Interviewer: This site poses a mixed problem: a strand edge offering backbone hydrogen bonds, greasy patches beside it, and helices carrying both acids and a lysine. What is the target, and what do we start with?

Designer: It is a metallopeptidase family protein from Chloroflexota, and the binder is an antibody Fv. Every structure and every outcome we discuss is computed, not measured, so real binding is unknown. Residues are numbered straight along each chain.

Interviewer: Here is the target: MRKALFEELVREAVADIPEDFRQIMHNVDVHVRRMPTQRQLKKISLSPGQVLLGLYEGIPLTNRENYGMVLPDVVTLFQLPIEQICSTEDEVKKTIQATVIHEVAHFFGITDVELEAWGVA
And here is the starting antibody, heavy then light chain: VH: EVQLVQSGAEVKKPGSSVKVSCKASGGILKKLMVSWVRQAPGQGLEWMGGYDPVYFKANYAQKFQGRVTITADESTSTAYMELSSLRSEDTAVYYCARPPDPSDSSSVFNIGGFDYWGQGTLVTVSS VL: DIQMTQSPSSLSASVGDRVTITCRASQSVKNNLNWYQQKPGKAPKLLIYDASSLQSGVPSRFSGSGSGTDFTLTISSLQPEDFATYYCQQTGSLPVTFGQGTKLEIK

A model of the two together, with the target as the first chain:
Amino acid sequence: MRKALFEELVREAVADIPEDFRQIMHNVDVHVRRMPTQRQLKKISLSPGQVLLGLYEGIPLTNRENYGMVLPDVVTLFQLPIEQICSTEDEVKKTIQATVIHEVAHFFGITDVELEAWGVA
Amino acid sequence: EVQLVQSGAEVKKPGSSVKVSCKASGGILKKLMVSWVRQAPGQGLEWMGGYDPVYFKANYAQKFQGRVTITADESTSTAYMELSSLRSEDTAVYYCARPPDPSDSSSVFNIGGFDYWGQGTLVTVSS
Amino acid sequence: DIQMTQSPSSLSASVGDRVTITCRASQSVKNNLNWYQQKPGKAPKLLIYDASSLQSGVPSRFSGSGSGTDFTLTISSLQPEDFATYYCQQTGSLPVTFGQGTKLEIK
């Protein structure tokens, strides 16, 4: 699908995330890229037969040079992988949502059991 | 509901080839996201190969390398497995299978897990 | 290739028993381990994915645990319909490999 349509599905999927979880994400931007880079694939030690759908990346700052300025953390969604494993736009949207939730949860140390209790898994 | 419907049983002679089809009904077969698993009579499950639609790469178990070819026709939602140079040891039920719904997984999706299976195709190799 | 070894190869148990089947990988597969149930004449059925996640429609008496190289499938209270052969499968490395199977007989 066109990138603009995919980004619309991303906005819809994120908006449908339950409020309690979305509050955790207040300083998190969601970006779209077509594919992960080879550096990203090597960094996470992805094996053959495994497909990366999204990646959470924190952007560290030092207080010395950027007083009062904070860069958001980023969840990057990989459009081609997601499209190629999904059959419908609804499946794409649901996969986007699940990917964002699990990447954010993993970064903050939230378990799958805790996600289920929050109604997001 | 997605169903995987395979071609019928075949009887083959040693040295010949067989081509088994697997058609997705009621759904969409995305980019050869189908793997092939066989089971000899009274034996366990053996993965033969599968296709990674993201990297456009077929992966085969080394035991079958050079003898197996996995293809698909997206226009007909049909996957194929062709096994050549058949031997009596290739007598087995051949299954096609595909992964679970991606929305149920984490941000890493394993193409090699299988929630949907075809009914199986018995291939008998005898002289 | 990663070798998957199941224990036991077969077992008999009574209805209501707690049954445990183990699977050992020759190398770490992290949590990339699935469990399947297969009844005679039928295709395998996915029970557990990613080591511990219960597949939709699978009774809650089935559970999975473990990570790395050692994994366990547990049936908390065995039912007559649980007569089957059980397979573990690793998906963390290609080629995908299955354990040799565990035949569960119910008395």
Where does it sit?

Designer: Mostly on CDR-H3, whose backbone pairs with G49, V51 and L53 of the target. CDR-H1 and CDR-H2 cover I85, S87, V51 and P81, while the light chain reaches Q50. That starting design is the first parent.

Interviewer: The first mutant carries two swaps, H:D101W in CDR-H3 and L:L94F in CDR-L3. What do the old residues do?

Designer: H:D101 sits close to the target's E91, acid near acid, and L:L94 only grazes P48. The mutant comes out far behind in the prediction, so the parent stays. The model finds no pose it trusts for either new ring. Added bulk may be the trouble, but the pair can't say which swap is to blame.

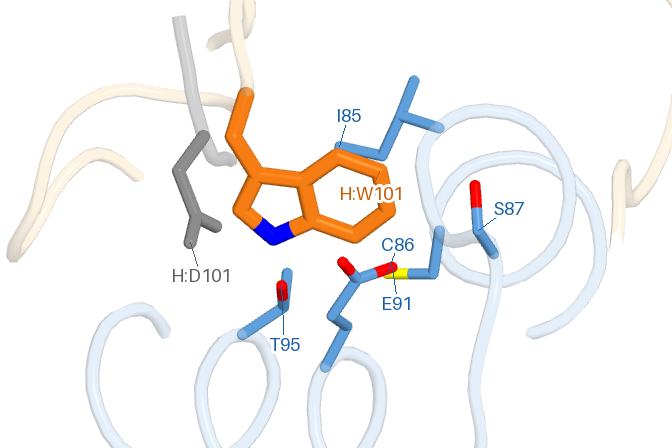
H:D101W beside target residues I85, E91 and T95, with the old side chain gray, the new one orange and the target blue. In every panel, a dashed line is a polar contact in that particular model; only those that persist from model to model count as bonds in the text.

Interviewer: Next door, H:P102N puts a polar amide in place of a proline. What is the proline touching?

Designer: It nestles against the target's I85, C86, E91 and T95. Predicted affinity decreases sharply with asparagine, and the parent is kept. No reliable placement emerges for N102. Probably a polar side chain is a poor substitute for a greasy one against I85.

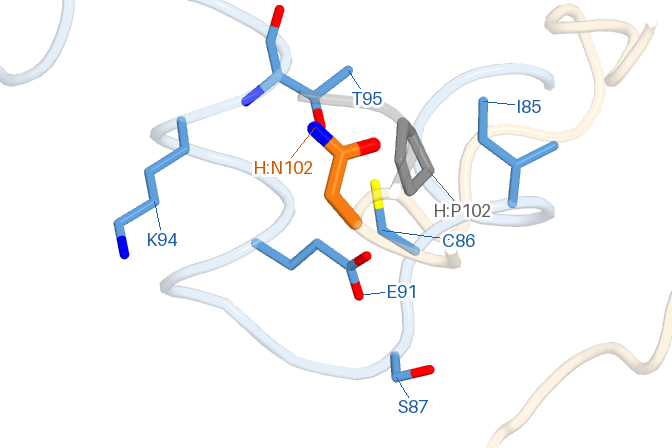
H:P102N, laid onto the earlier design's pose, near target residues I85, C86, E91 and T95.

Interviewer: Then H:S106V, further along the same loop?

Designer: H:S106 makes only light contact with the target's L53 and H102. The valine mutant comes out behind in the prediction, and the parent carries on. V106 has no dependable pose. Valine is bulkier than serine, so space may be short here.

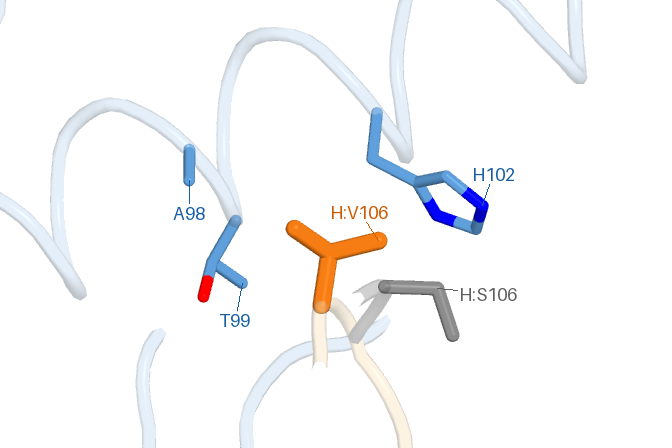
H:S106V near target residues A98, T99 and H102.

Interviewer: Over to CDR-H1, with H:M33N.

Designer: H:M33 rests on the target's I85, one greasy side chain against another. This swap is predicted to be very harmful, leaving the parent unchanged. The model can't place N33 with confidence. The likely cost is hydrophobic contact, which asparagine supplies poorly.

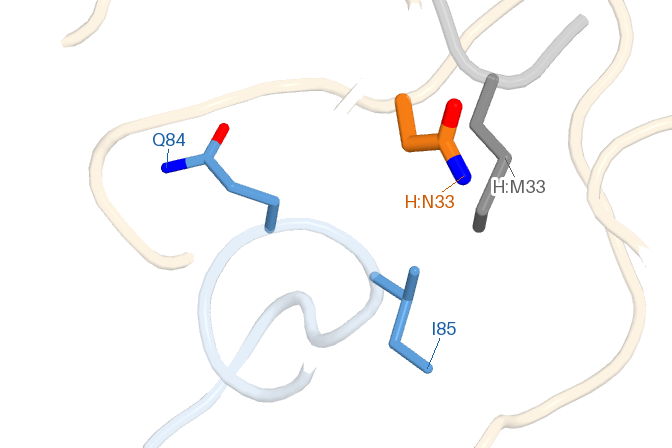
H:M33N near target residues Q84 and I85.

Interviewer: CDR-H2 now gets a double mutant, H:V54I with H:F56G. One side chain grows slightly and the other vanishes.

Designer: H:V54 lies against the target's V51 and P81, and H:F56 just brushes Q84. Together the swaps are predicted to be harmless: computed binding stays about level, and the parent is retained. I54 keeps V51 but not P81, and G56 has no steady contact. Perhaps little was lost because F56 contributed little, though the pair doesn't separate the two effects.

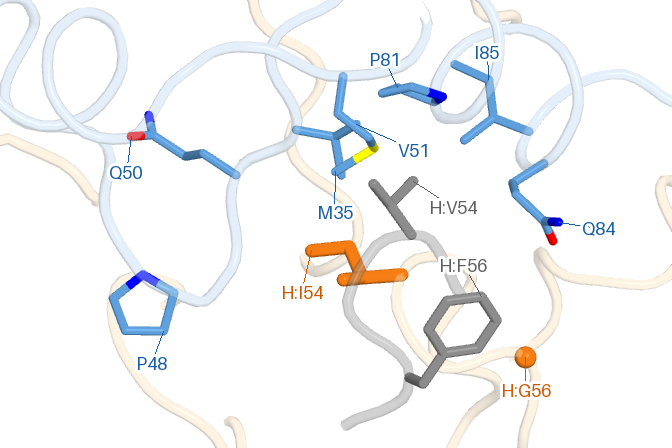
H:V54I and H:F56G near target residues V51, P81 and Q84.

Interviewer: Back in CDR-H3, H:S107R brings a long, positive side chain close to an acid, E103 of the target.

Designer: The serine already hydrogen-bonds to E103 and packs on it and G54, while its backbone pairs with L53. With arginine, computed binding goes down steeply, and the parent holds its place. R107 gets no trustworthy pose. Opposite charge should suit E103, so arginine's size is the likelier problem.

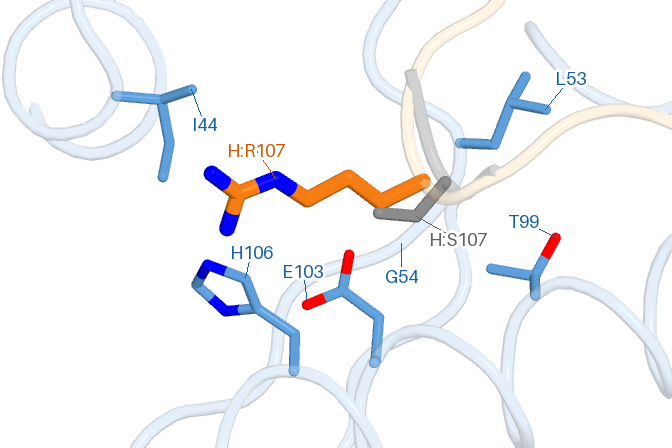
H:S107R near target residues L53, G54 and E103.

Interviewer: The charge argument returns at position 101. H:D101K swaps an acid for a base, right beside the target's E91.

Designer: On paper that turns a like-charge clash into an attraction. Yet the mutant falls far behind in the prediction, and the parent still has its aspartate. K101 can't be placed reliably. Charge alone doesn't explain this; lysine's greater length may.

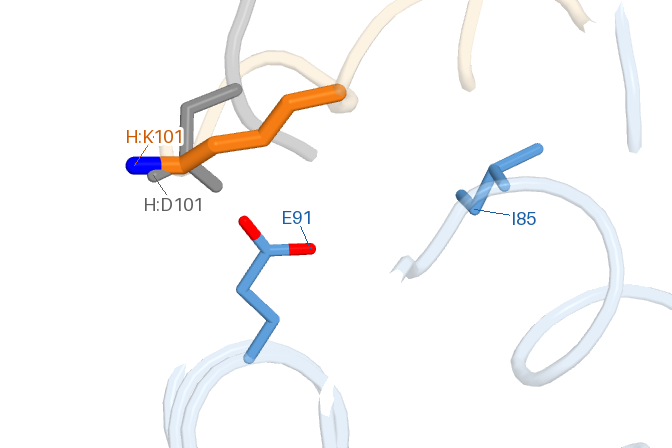
H:D101K near target residues I85 and E91.

Interviewer: And H:S106G, which trims the serine down to nothing?

Designer: The serine's contact with the target's L53 and H102 is slight to begin with. This mutant comes out ahead in the prediction and becomes the new parent. G106 still lies lightly against L53 and H102, and now T99 too. Less bulk seems to suit this spot, in keeping with the valine result.

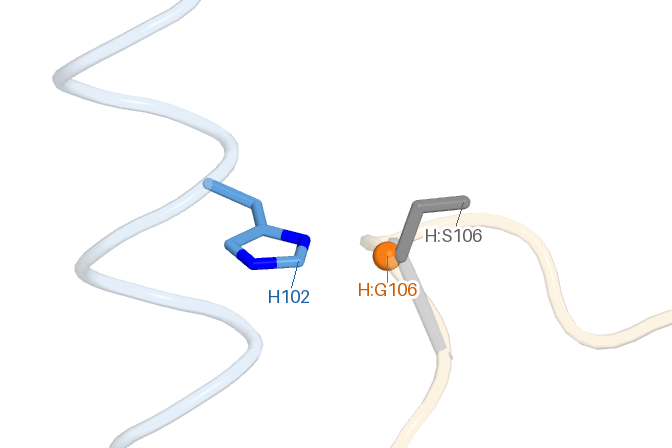
H:S106G near target residue H102.

Interviewer: So the parent now has H:G106. On it, H:F109V replaces an aromatic ring with a small branched side chain.

Designer: H:F109 packs on the target's L53 and I85, and its backbone pairs with V51. Predicted affinity decreases greatly, so the G106 parent remains. V109 has no confident position. Valine is greasy too, but it is smaller and has no ring, and probably fills less of the space between L53 and I85.

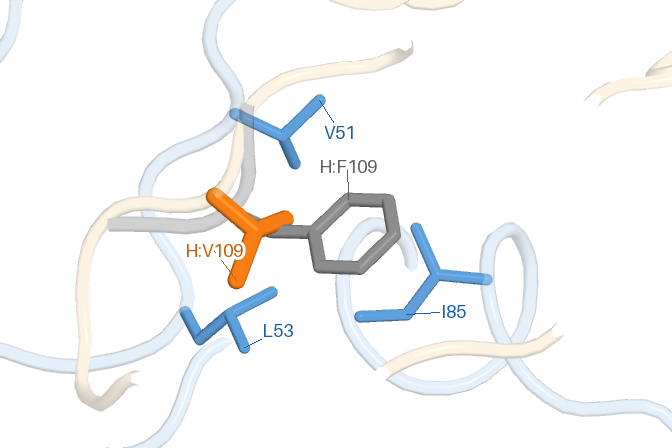
H:F109V near target residues V51, L53 and I85.

Interviewer: Two residues on, H:I111L merely reshapes a greasy side chain.

Designer: The isoleucine packs on the target's G49 and pairs with it through the backbone. The swap is predicted to be helpful, and L111 joins G106 in the parent. The backbone pairing survives, while the side chain now packs on V51. Elsewhere, H:Y55 gains contact with M35. The new greasy contact with V51 is a plausible source of the gain.

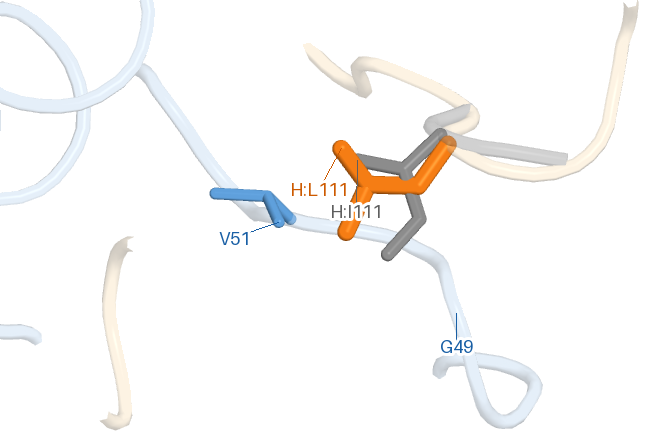
H:I111L near target residues G49 and V51.

Interviewer: H:D101F tests position 101 with an aromatic ring, this time with no second swap.

Designer: The aspartate is still the acid sitting near the target's E91. Computed binding goes down by a wide margin, and the parent keeps D101. F101 never settles into a believable pose. Tryptophan, lysine and phenylalanine are all larger than aspartate, so limited room is the simplest shared reading.

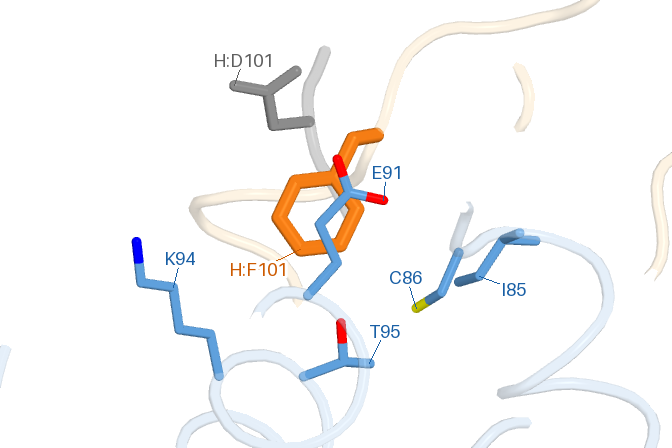
H:D101F near target residues I85, C86, E91 and T95.

Interviewer: Now a double mutant in CDR-H3: H:F109Y adds a hydroxyl to the ring, and H:N110D turns an amide into an acid.

Designer: H:F109 has the contacts I described, with V51, L53 and I85, and H:N110 barely meets the target's G49 and Q50. The pair comes out ahead in the prediction, and both swaps enter the parent. Y109 keeps all the old contacts, and D110 now packs on Q50. One hydrogen bond goes, from the backbone of L:G92 to S47. Keeping the ring probably matters, but the gain can't be assigned to either swap.

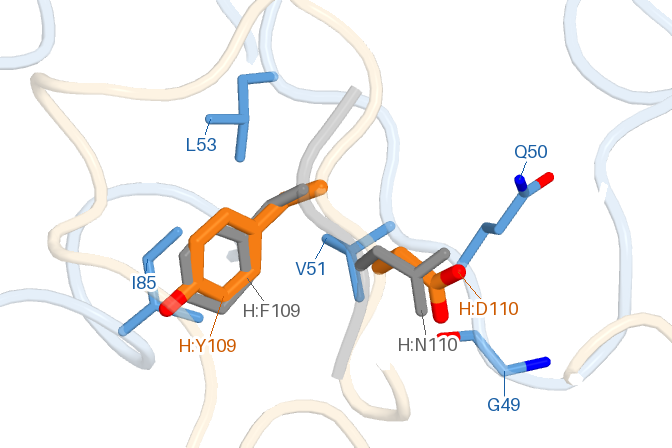
H:F109Y and H:N110D near target residues Q50, V51, L53 and I85.

Interviewer: In CDR-H1, H:L29F trades one greasy residue for a larger, aromatic one.

Designer: H:L29 lies at the fringe, barely meeting the target's S87. The mutant is predicted to be strongly harmful, and the parent doesn't change. F29 has no lasting contact with the target, though H:F56 picks up L80. These contacts don't explain so large a drop.

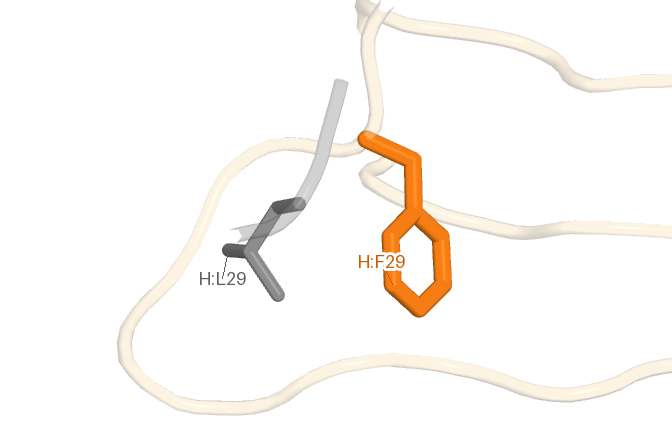
H:L29F in CDR-H1, with no target residue close enough to be drawn.

Interviewer: What about the light chain? L:N32L makes a polar CDR-L1 residue greasy.

Designer: L:N32 hydrogen-bonds to the target's S47 and Q50. With leucine, predicted affinity decreases, and the parent keeps its asparagine. L32 packs on Q50 instead. The side chain of H:K30 gains hydrogen bonds to the backbone of E83 and C86, and H:Y51 gains one to Q84, but H:V54 and H:L111 both lose V51. Leucine can't replace the asparagine's hydrogen bonds, which is a likely part of the cost.

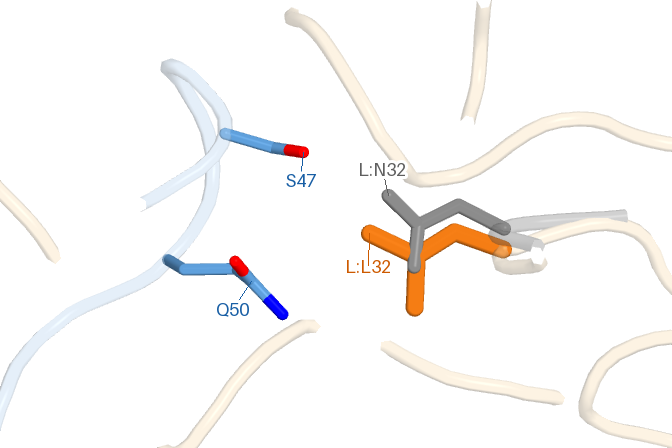
L:N32L near target residues S47 and Q50, with the old binder laid onto the new pose.

Interviewer: And L:G92Y, in CDR-L3, puts a large ring where there is no side chain at all?

Designer: The glycine only skims the target's S47 and P48. The tyrosine mutant comes out behind in the prediction, so the parent stands. Y92 does pack on S47, but the side chain of L:K30 loses its hydrogen bond to the backbone of S45. The ring's bulk may disturb its surroundings more than its new contact repays.

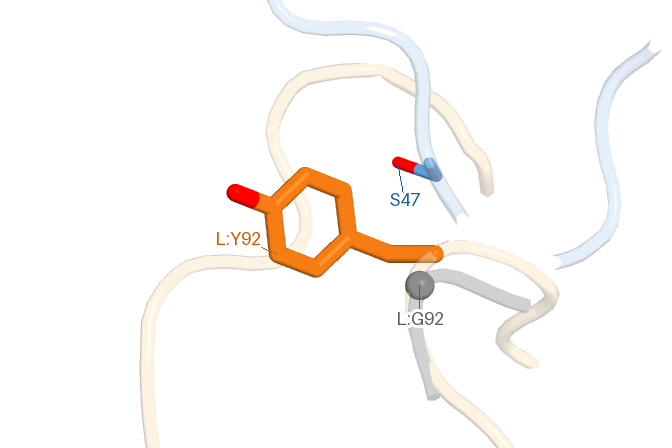
L:G92Y near target residue S47.

Interviewer: Which design stands at the end?

Designer: The parent carrying H:S106G, H:F109Y, H:N110D and H:I111L. It comes out far ahead of the starting antibody in the prediction, with a confidently modelled interface. Its sequence: VH: EVQLVQSGAEVKKPGSSVKVSCKASGGILKKLMVSWVRQAPGQGLEWMGGYDPVYFKANYAQKFQGRVTITADESTSTAYMELSSLRSEDTAVYYCARPPDPSDSGSVYDLGGFDYWGQGTLVTVSS VL: DIQMTQSPSSLSASVGDRVTITCRASQSVKNNLNWYQQKPGKAPKLLIYDASSLQSGVPSRFSGSGSGTDFTLTISSLQPEDFATYYCQQTGSLPVTFGQGTKLEIK

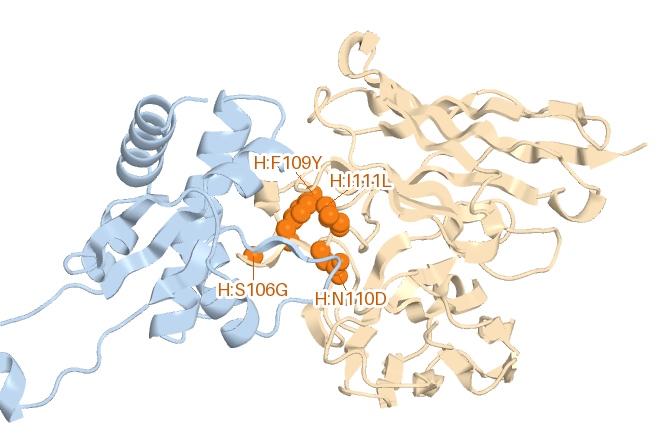
The whole final complex, target pale blue and binder pale orange, with the side chains that differ from the start as orange spheres.

Interviewer: So what does this target want from a binder?

Designer: The predictions favor a CDR-H3 that pairs its backbone with G49, V51 and L53 and chooses its side chains by size. At H:109 they favor an aromatic ring against L53 and I85: phenylalanine and tyrosine both hold there, valine doesn't. At H:111, leucine reaching V51 is favored over isoleucine. H:106 wants glycine and H:107 a small serine that can hydrogen-bond to E103. Aspartate at H:110 looks promising beside Q50, but it was only tried together with Y109.

Interviewer: And around I85?

Designer: Keep it greasy, with methionine at H:33 and proline at H:102; asparagine is predicted to be costly at either. Keep aspartate at H:101 even though E91 is near, since none of the larger replacements is favored, not even a lysine of opposite charge. Leave leucine at H:29, though the reason is unclear. H:54 and H:56 look more forgiving, judging by one paired change.

Interviewer: The light chain?

Designer: It favors a polar asparagine at L:32, bonding to S47 and Q50, and a bare glycine at L:92. Overall, avoid adding bulk where the loops sit tight, avoid polar amides against I85, and don't trust charge matching alone.